User: How does this nanobody sit on its target, cytidylate kinase from Syntrophus?

Target: MKKETRSLDQLVSAQLARWHTRQAAQKKMEEEKPKPCMTISIDPGSGGVEIAKRLASLLGMDLLGSEIIQRIAESSEKSEEAVKSLDEKETSKLNSWLSSLFATQHLTPDEYLRHLTRVVGAIGKYGNAMLLGRGAQYILPRETTFRTRIIAPLDMRIEKAEKARNQSRKDAEDFVLKMEYDRRSFVEQYFHRDVTNPLDYDLVLNTENLSIDAAVATLETAFKAKFKGM

Starting nanobody: QVQLVESGGGSVQAGGSLRLSCAASGYIDDFFAIAWFRQAPGKGDERVAVIESFFFEINYADSVKGRFTISQDNAKNTVYLQMNSLKPEDTALYYCASTFFLGATGEYDNWGQGTQVTVSS

The predicted pose of the binder on its target:
Amino acid sequence: MKKETRSLDQLVSAQLARWHTRQAAQKKMEEEKPKPCMTISIDPGSGGVEIAKRLASLLGMDLLGSEIIQRIAESSEKSEEAVKSLDEKETSKLNSWLSSLFATQHLTPDEYLRHLTRVVGAIGKYGNAMLLGRGAQYILPRETTFRTRIIAPLDMRIEKAEKARNQSRKDAEDFVLKMEYDRRSFVEQYFHRDVTNPLDYDLVLNTENLSIDAAVATLETAFKAKFKGM
Amino acid sequence: QVQLVESGGGSVQAGGSLRLSCAASGYIDDFFAIAWFRQAPGKGDERVAVIESFFFEINYADSVKGRFTISQDNAKNTVYLQMNSLKPEDTALYYCASTFFLGATGEYDNWGQGTQVTVSS
């Protein structure tokens, strides 16, 4: 716990410094809005993590994995630190957006969910970020966010788990199905959505017959096409 | 603080095999990723294999694809690197590293001290 807390402090501080610098540069130019974000929902075993890493590097985006988002959102202190770099105007816009989100989506009051939506919303105000999981596609504004889901056939994903975890086929299958259930349950519990609904995404990419390079090139092109002129 | 301890290095003739182990003091399911790196004399670090636990993704450097296999055993809290068809070019200090987070810079939080692999012609 002590080591993990220090890691969160270090990561939060470094990320806040990056966002503060970016916001200062944007204000100096007076004409720039924050660069758009991307959300990626990754089916385990689909290759989506490597795709996300390469794409974020190629686009020069901050990559925020589901684990870091979760760890920040679980701490009231870190959640508030994540938003401190926003000025009064942007904080007011964030609070207004979140109020509207909870009202229109009928979200249940919950301390974790409030922290999660504030953290993700703040990341959206800082911009130029790629967020993996945690329902970020349901929090960020659709107009400035590219929403992606990366999938692959279940048998293929079970085989990868079997090899990676050195398990029997049966145990690997049980593990993959449990992971899928837990992910679906999280999204349903907090956002009242089916994470597999293709209408929640701008693009759903099946990696069964695509190389990582082809997947990255496809997503780069689609992202740039959506935000052409931005 | 998580400790990573490598073992299984040694000397082997070209074409031989070795299996390296990376034992963790914490639960390996708590890591976002565990990777094997190597540093050959006069060269920089190379990530040869990585296993991502939350999404069970595995990736290899092109130089080792088809010859090396990374795997994990949660019951033993250990990650393995099976190295087959070894070449003299594989001679290096091999070490494992782990991270709790997927970050923009791809840094690793914990590093082992390494185990030497020497492949003779």
């Amino acid at each position: 716990m002590k080591k993990e807390t220090r890691s969160l402090d270090q990561l939060v501080s470094a990320q806040l410094a990056r966002w503060h610098t970016r916001q200062a540069a944007q204000k100096k130019m007076e004409e720039e809005k924050p660069k758009p974000c991307m959300t990626i929902s990754i089916d385990p075993g689909s290759g989506g993590v490597e795709i996300a890493k390469r794409l974020a590097s190629l686009l020069g985006m901050d990559l925020l994995g589901s684990e870091i988002i979760q760890r920040i959102a679980e701490s009231s202190e870190k959640s508030e630190e994540a938003v401190k770099s926003l000025d009064e105007k942007e904080t007011s816009k964030l609070n207004s957006w979140l109020s509207s989100l909870f009202a229109t989506q009928h979200l249940t009051p919950d301390e974790y969910l409030r922290h999660l939506t504030r953290v993700v919303g703040a990341i959206g105000k800082y911009g130029n970020a790629m967020l993996l999981g945690r329902g970020a596609q349901y929090i960020l504004p659709r107009e400035t966010t590219f929403r992606t889901r990366i999938i692959a056939p279940l048998d293929m994903r079970i085989e990868k788990a079997e090899k990676a975890r050195n398990q029997s086929r049966k145990d690997a299958e049980d593990f993959v199905l449990k992971m899928e259930y837990d992910r679906r349950s999280f999204v349903e519990q907090y956002f009242h959505r089916d994470v597999t609904n293709p209408l929640d995404y701008d693009l759903v990419l099946n990696t069964e017959n695509l190389s990582i390079d082809a997947a990255v090139a496809t997503l780069e092109t689609a992202f740039k096409a959506k935000f052409k002129g931005m | 603080q998580v400790q990573l301890v490598e073992s299984g290095g040694g000397s082997v003739q070209a074409g031989g095999s070795l299996r390296l182990s990376c034992a963790a003091s914490g639960y390996i399911d708590d890591f976002f990723a565990i990777a094997w790196f190597r540093q050959a004399p006069g060269k920089g670090d190379e990530r040869v294999a990585v296993i991502e636990s939350f999404f069970f993704e595995i990736n290899y450097a092109d130089s080792v694809k088809g010859r090396f296999t990374i795997s994990q055993d949660n019951a033993k809290n250990t990650v393995y690197l099976q190295m087959n068809s070894l070449k003299p070019e594989d001679t290096a200090l091999y070490y494992c590293a782990s991270t709790f987070f997927l970050g923009a810079t791809g840094e690793y939080d914990n590093w082992g001290q390494g185990t030497q692999v020497t492949v003779s012609s």

Model: Every pose and binding outcome here is predicted rather than measured. Numbering is sequential along each chain.

In CDR2, Phe55 and Phe56 lie against the target's Pro44 loop, while Glu57 hydrogen-bonds to the backbone of target Gly48, Val49 and Glu50. In CDR3, Phe101 and Leu102 cover largely hydrophobic patches. CDR1 Asp29 forms a salt bridge with target Arg165, and framework Arg47 forms another with target Glu50. This design is the first incumbent, meaning the best so far.

User: Sort Glu57Arg with Leu102Met: stronger binder, weaker binder, or no change?

Model: A much weaker binder, by prediction. No reliable pose emerges to show new contacts. Arginine plausibly clashes with the backbone amides that suit glutamate, but Leu102's fit against target Lys53, Leu63 and Leu132 may suffer too.

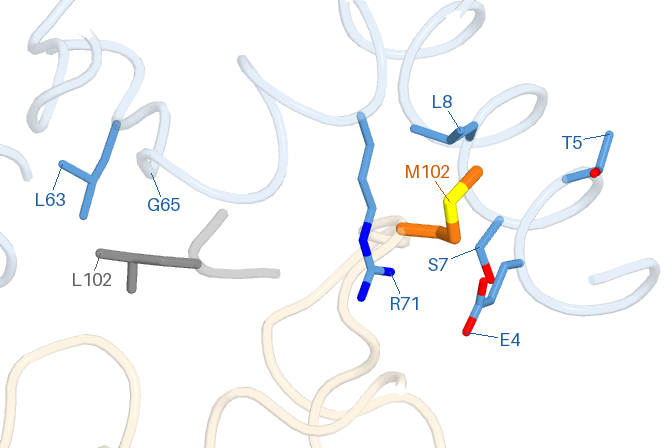
Leu102Met is overlaid on the earlier pose near target Leu63 and Gly65, with the old side chain gray, the new orange and target residues blue. Throughout, dashed lines are the polar contacts of just the one model drawn; the discussion ignores those that don't recur across predictions.

User: Is binding preserved with Phe56Arg and Ala104Gln?

Model: No, predicted binding falls sharply, and the design cannot be placed with confidence. Phe56 normally nestles among target Pro44, Ala161, Phe175, Val176 and Met179, probably a poor home for a charge. Enlarging CDR3 Ala104 beside target Asp62 may also contribute.

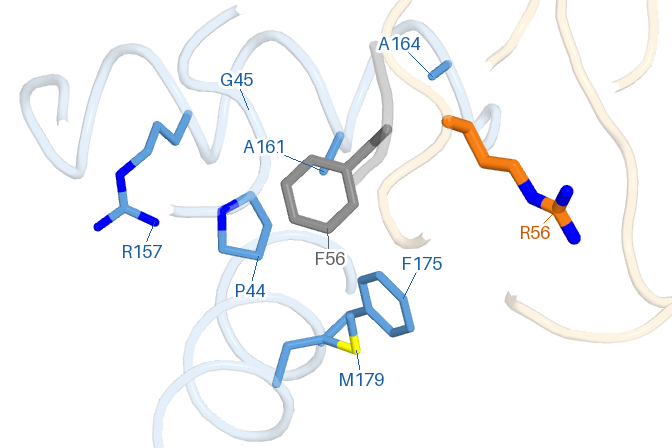
Phe56Arg is overlaid on the earlier pose among target Pro44, Phe175 and Met179.

User: Would a Phe54Tyr design lose grip?

Model: No, its grip is expected to tighten, and it becomes the incumbent. This CDR2 ring gains a hydroxyl, leaves target Glu67 and just grazes target Met179. Those contacts do not explain the gain.

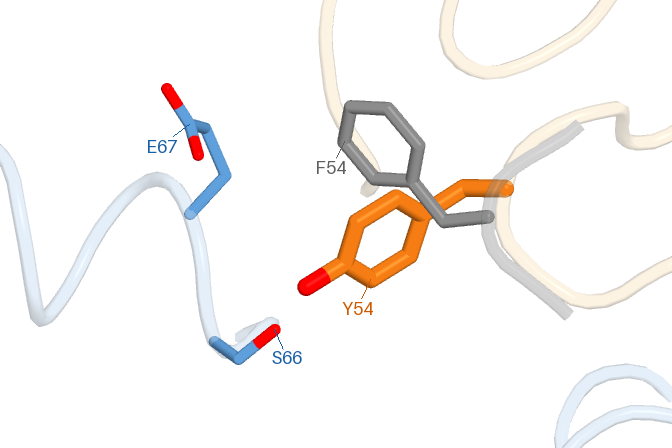
Phe54Tyr is shown beside target Ser66 and Glu67.

User: Do Asn59Asp and Phe101Tyr weaken the interaction?

Model: Yes, the modelled interaction weakens, so neither stays. CDR2 residue 59 loses its contact with target Glu50, perhaps through charge repulsion. Tyr101 keeps target Leu8, Leu11 and Ile68 but loses Glu67. Either mutation could be responsible.

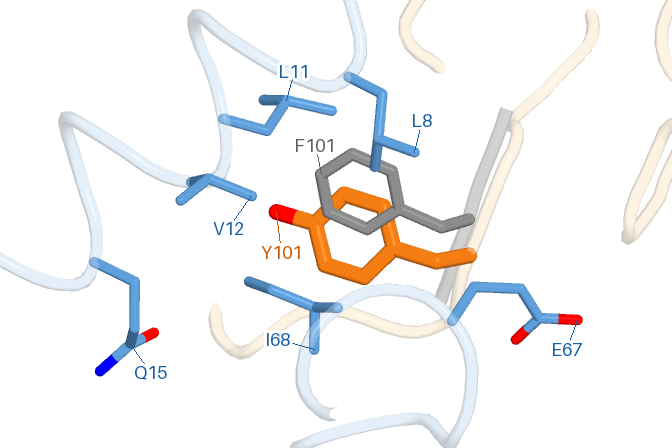
Phe101Tyr is shown with target Leu8, Leu11, Glu67 and Ile68.

User: True or false: relative to the incumbent, Glu52Tyr with Phe55Tyr would favor binding.

Model: True, as predicted, and both carry forward. CDR2 Glu52 pairs with target Lys53 but sits near the like-charged Glu50. Tyr52 contacts and hydrogen-bonds to both while still touching target Val49, which plausibly relieves repulsion. Tyr55 keeps phenylalanine's contacts with target Ile42, Pro44, Gly45 and Val49, so its share is unclear.

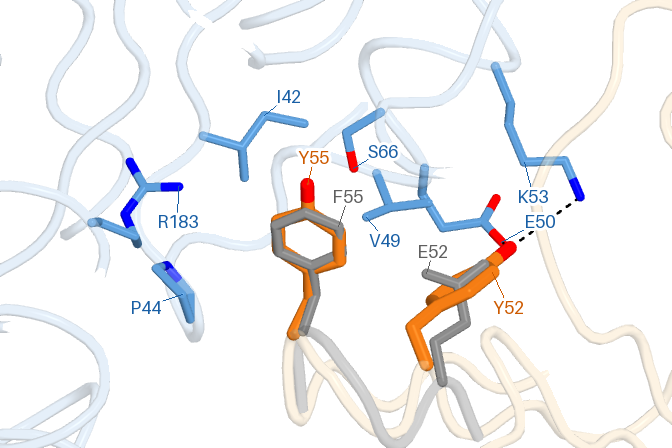
Phe55Tyr and Glu52Tyr are shown with target Ile42, Pro44, Glu50 and Lys53.

User: Do Tyr55His and Phe56Asn make a weaker or stronger partner?

Model: Far weaker, the prediction suggests, with no dependable pose. Two large rings around the target's Pro44 loop become smaller, more polar groups, probably sacrificing hydrophobic burial.

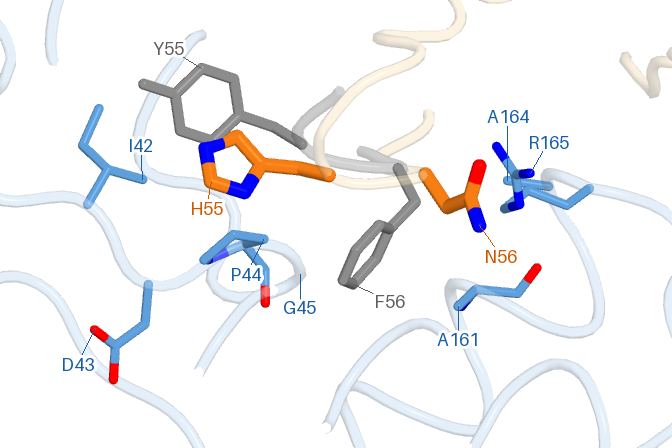
Phe56Asn and Tyr55His are overlaid on the earlier pose near target Ile42, Pro44 and Ala161.

User: Where do Tyr52Glu, Tyr55Arg and Ala104Gly together belong: stronger, weaker, or no change?

Model: Weaker, by a large computed margin. Glu52 again faces both Lys53 and Glu50 on the target. Arg55 abandons the ring's hydrophobic contacts and lies against target Arg165, where repulsion is likely. Gly104 keeps the backbone hydrogen bond to target Leu63.

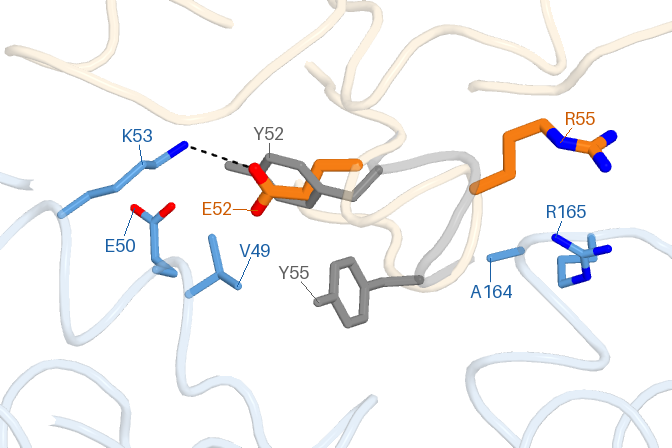
Tyr55Arg and Tyr52Glu appear near target Glu50, Lys53 and Arg165, with the old binder overlaid on the new pose.

User: Does binding survive Glu107Asp?

Model: Yes, predicted binding is essentially preserved, and the incumbent stays. The shorter CDR3 acid switches its salt bridge from target Arg6 to Lys3, apparently an even trade.

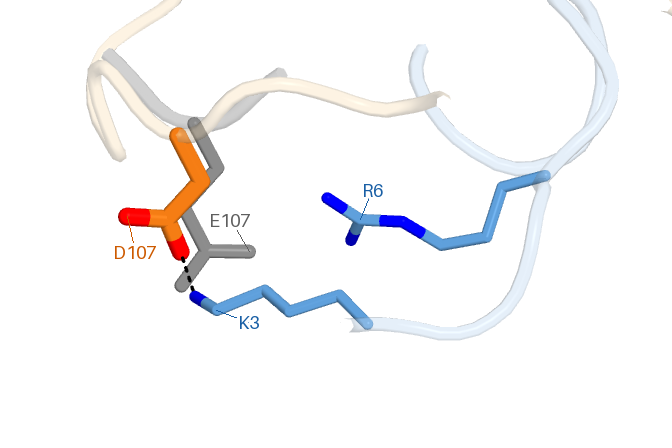
Glu107Asp is shown with target Lys3 and Arg6.

User: Would Leu102Ile with Gly106Asp loosen the grip?

Model: No, the modelled grip tightens, making this the incumbent. Ile102 keeps target Lys53 and Leu63 and picks up Leu132, though a backbone bond to Gly65 goes. In the same CDR3 loop, Asp106 forms a salt bridge with target Lys53 where glycine has no lasting contact. Binder Arg47 also no longer sits near target Lys53 and Arg54. Better charge pairing may help, but neither mutation is tested alone.

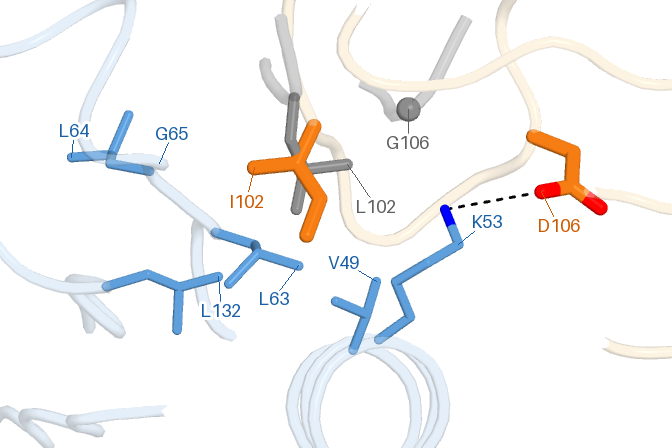
Leu102Ile and Gly106Asp are shown with target Lys53, Leu63 and Leu132.

User: Do Asp29Thr, Tyr52Glu and Glu57Val weaken the interaction?

Model: Yes, severely, in the prediction. Thr29 loses the salt bridge to target Arg165, and Glu52 only brushes target Lys53. Valine's side chain cannot accept the hydrogen bonds that Glu57 takes from the target backbone. Several likely anchors vanish together.

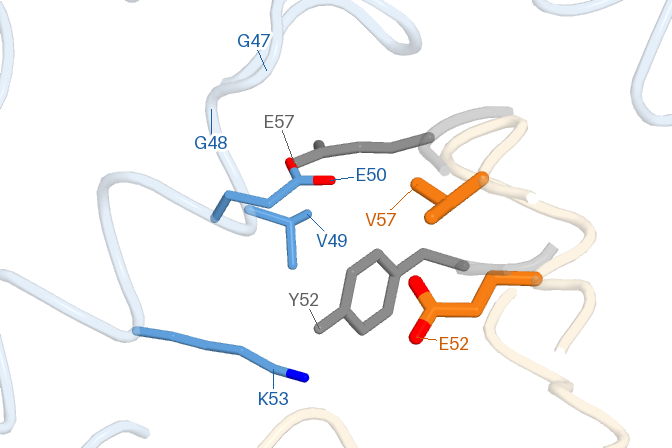
Glu57Val and Tyr52Glu are shown with target Gly48, Val49, Glu50 and Lys53.

User: True or false: Phe32Tyr, Tyr52Phe and Ile58Pro would favor binding.

Model: False; they are predicted to disfavor it strongly. CDR1 Tyr32 still touches target Val49, but Phe52, lacking the hydroxyl, loses hold of target Val49, Glu50 and Lys53. Pro58 gives up target Ala164 and may distort CDR2, so the hydroxyl alone cannot be blamed.

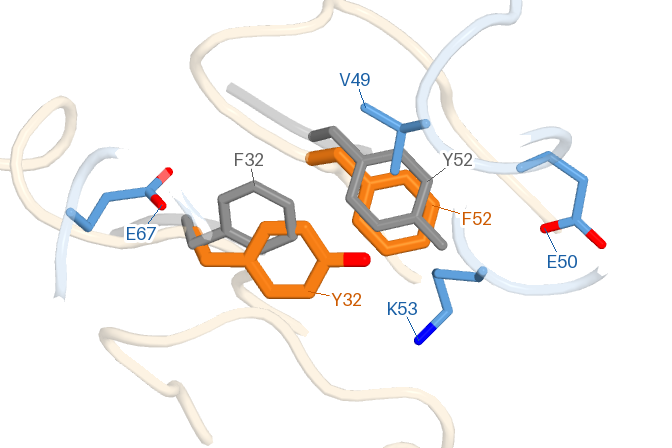
Tyr52Phe and Phe32Tyr are shown with target Val49, Glu50, Lys53 and Glu67.

User: Is a design with Phe56Leu, Asn59Leu and Asn110Ser a weaker or stronger partner?

Model: Apparently neither, by prediction, so the incumbent remains. Leu56 keeps target Pro44, Ala161 and Phe175 while losing Val176 and Met179, suggesting that a smaller hydrophobic group can serve. Leu59 still meets target Glu50, and CDR3 residue 110 still skims target Thr5.

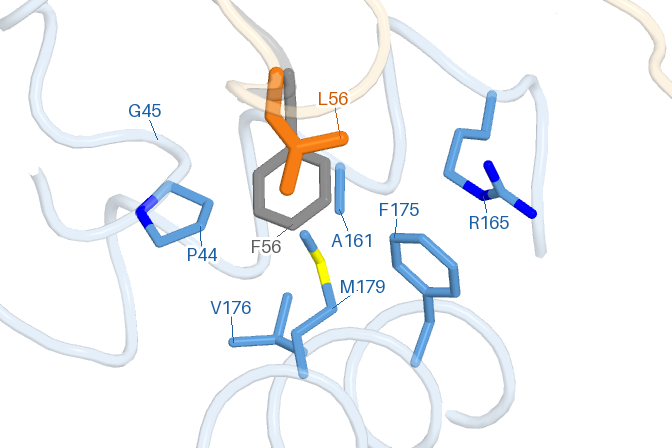
Phe56Leu is shown among target Pro44, Ala161, Phe175 and Met179.

User: Sort Tyr54Glu with Glu107Asp: stronger, weaker, or no change?

Model: No real change is predicted, and neither is kept. Glu54 touches target Met179 more lightly than tyrosine does, and neither acid at 107 has a consistent partner here. Position 54 seems not to require a ring.

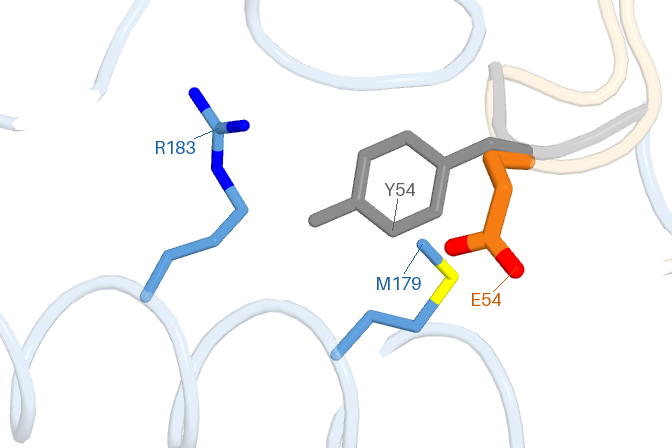
Tyr54Glu is shown with target Met179 and Arg183.

User: Is binding preserved with Thr99Ala?

Model: Yes, computed binding is about the same, and the incumbent stands. Neither side chain at this CDR3 position steadily engages the target, which probably explains the tolerance.

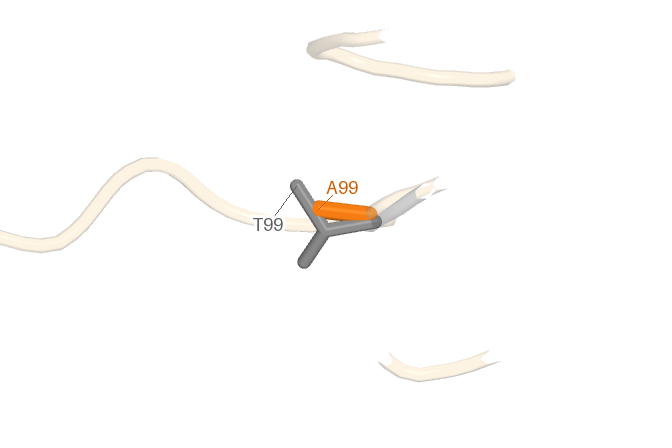
Thr99Ala is shown with no target residue close enough to draw.

User: Would Phe32Lys, Ser53Pro and Ile58Thr cost the binder its grip?

Model: No, a tighter grip is predicted, and all are kept. Residue 32 moves from target Val49 to Glu67, where lysine's charge may suit, although no salt bridge appears. CDR2 Pro53 grazes target Arg165 as serine does, and might stiffen the loop. Thr58 touches target Ala164 more lightly than isoleucine. Elsewhere, binder Glu107 pairs with target Arg6, while Phe101 loses target Leu8 and Val12. No single mutation can be credited.

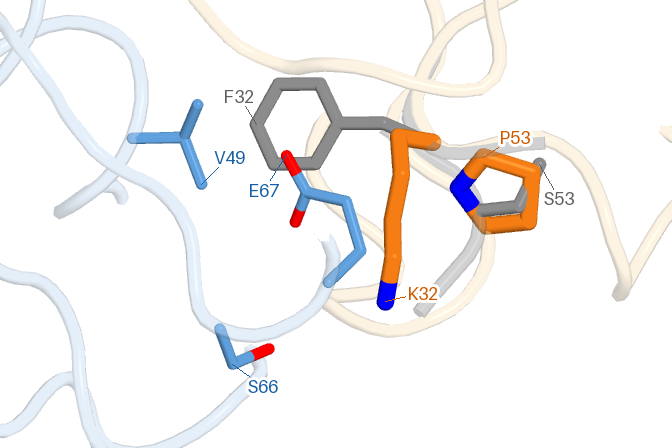
Phe32Lys and Ser53Pro are shown with target Val49, Ser66 and Glu67.

User: Which design is best overall?

Model: This incumbent, which is predicted to bind far better than the start. It carries Phe32Lys, Glu52Tyr, Ser53Pro, Phe54Tyr, Phe55Tyr, Ile58Thr, Leu102Ile and Gly106Asp.

Final nanobody: QVQLVESGGGSVQAGGSLRLSCAASGYIDDFKAIAWFRQAPGKGDERVAVIYPYYFETNYADSVKGRFTISQDNAKNTVYLQMNSLKPEDTALYYCASTFFIGATDEYDNWGQGTQVTVSS

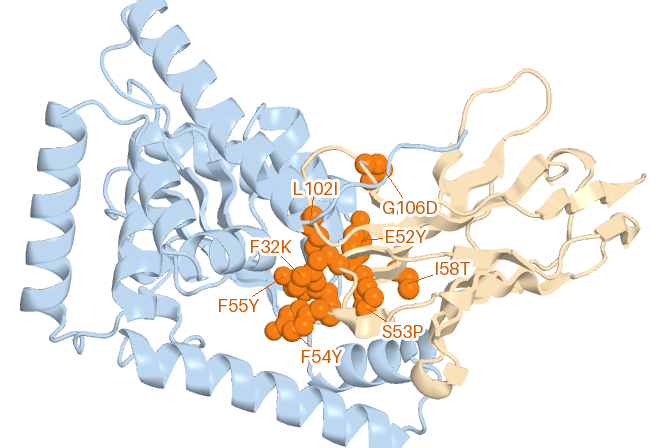
The final complex shows the target in pale blue and the binder in pale orange, with side chains changed from the start as orange spheres.

User: What does this target want from a binder?

Model: The predictions favor an interface centered on CDR2: tyrosine at 52 between target Glu50 and Lys53, phenylalanine or tyrosine at 55, a hydrophobic side chain at 56, and glutamate at 57 to accept backbone hydrogen bonds. In CDR3, they favor hydrophobic residues at 101 and 102. Around this core, binder Asp29, Arg47 and Asp106 complement target Arg165, Glu50 and Lys53, respectively. Binder positions 54, 99 and 107 appear more tolerant.

They disfavor designs with charged or smaller polar residues at 55 and 56, without Tyr52 or Glu57, or with proline at 58, as well as the pairing of Asp59 with Tyr101. Those warnings all come from combined mutations, so each position's share remains an inference.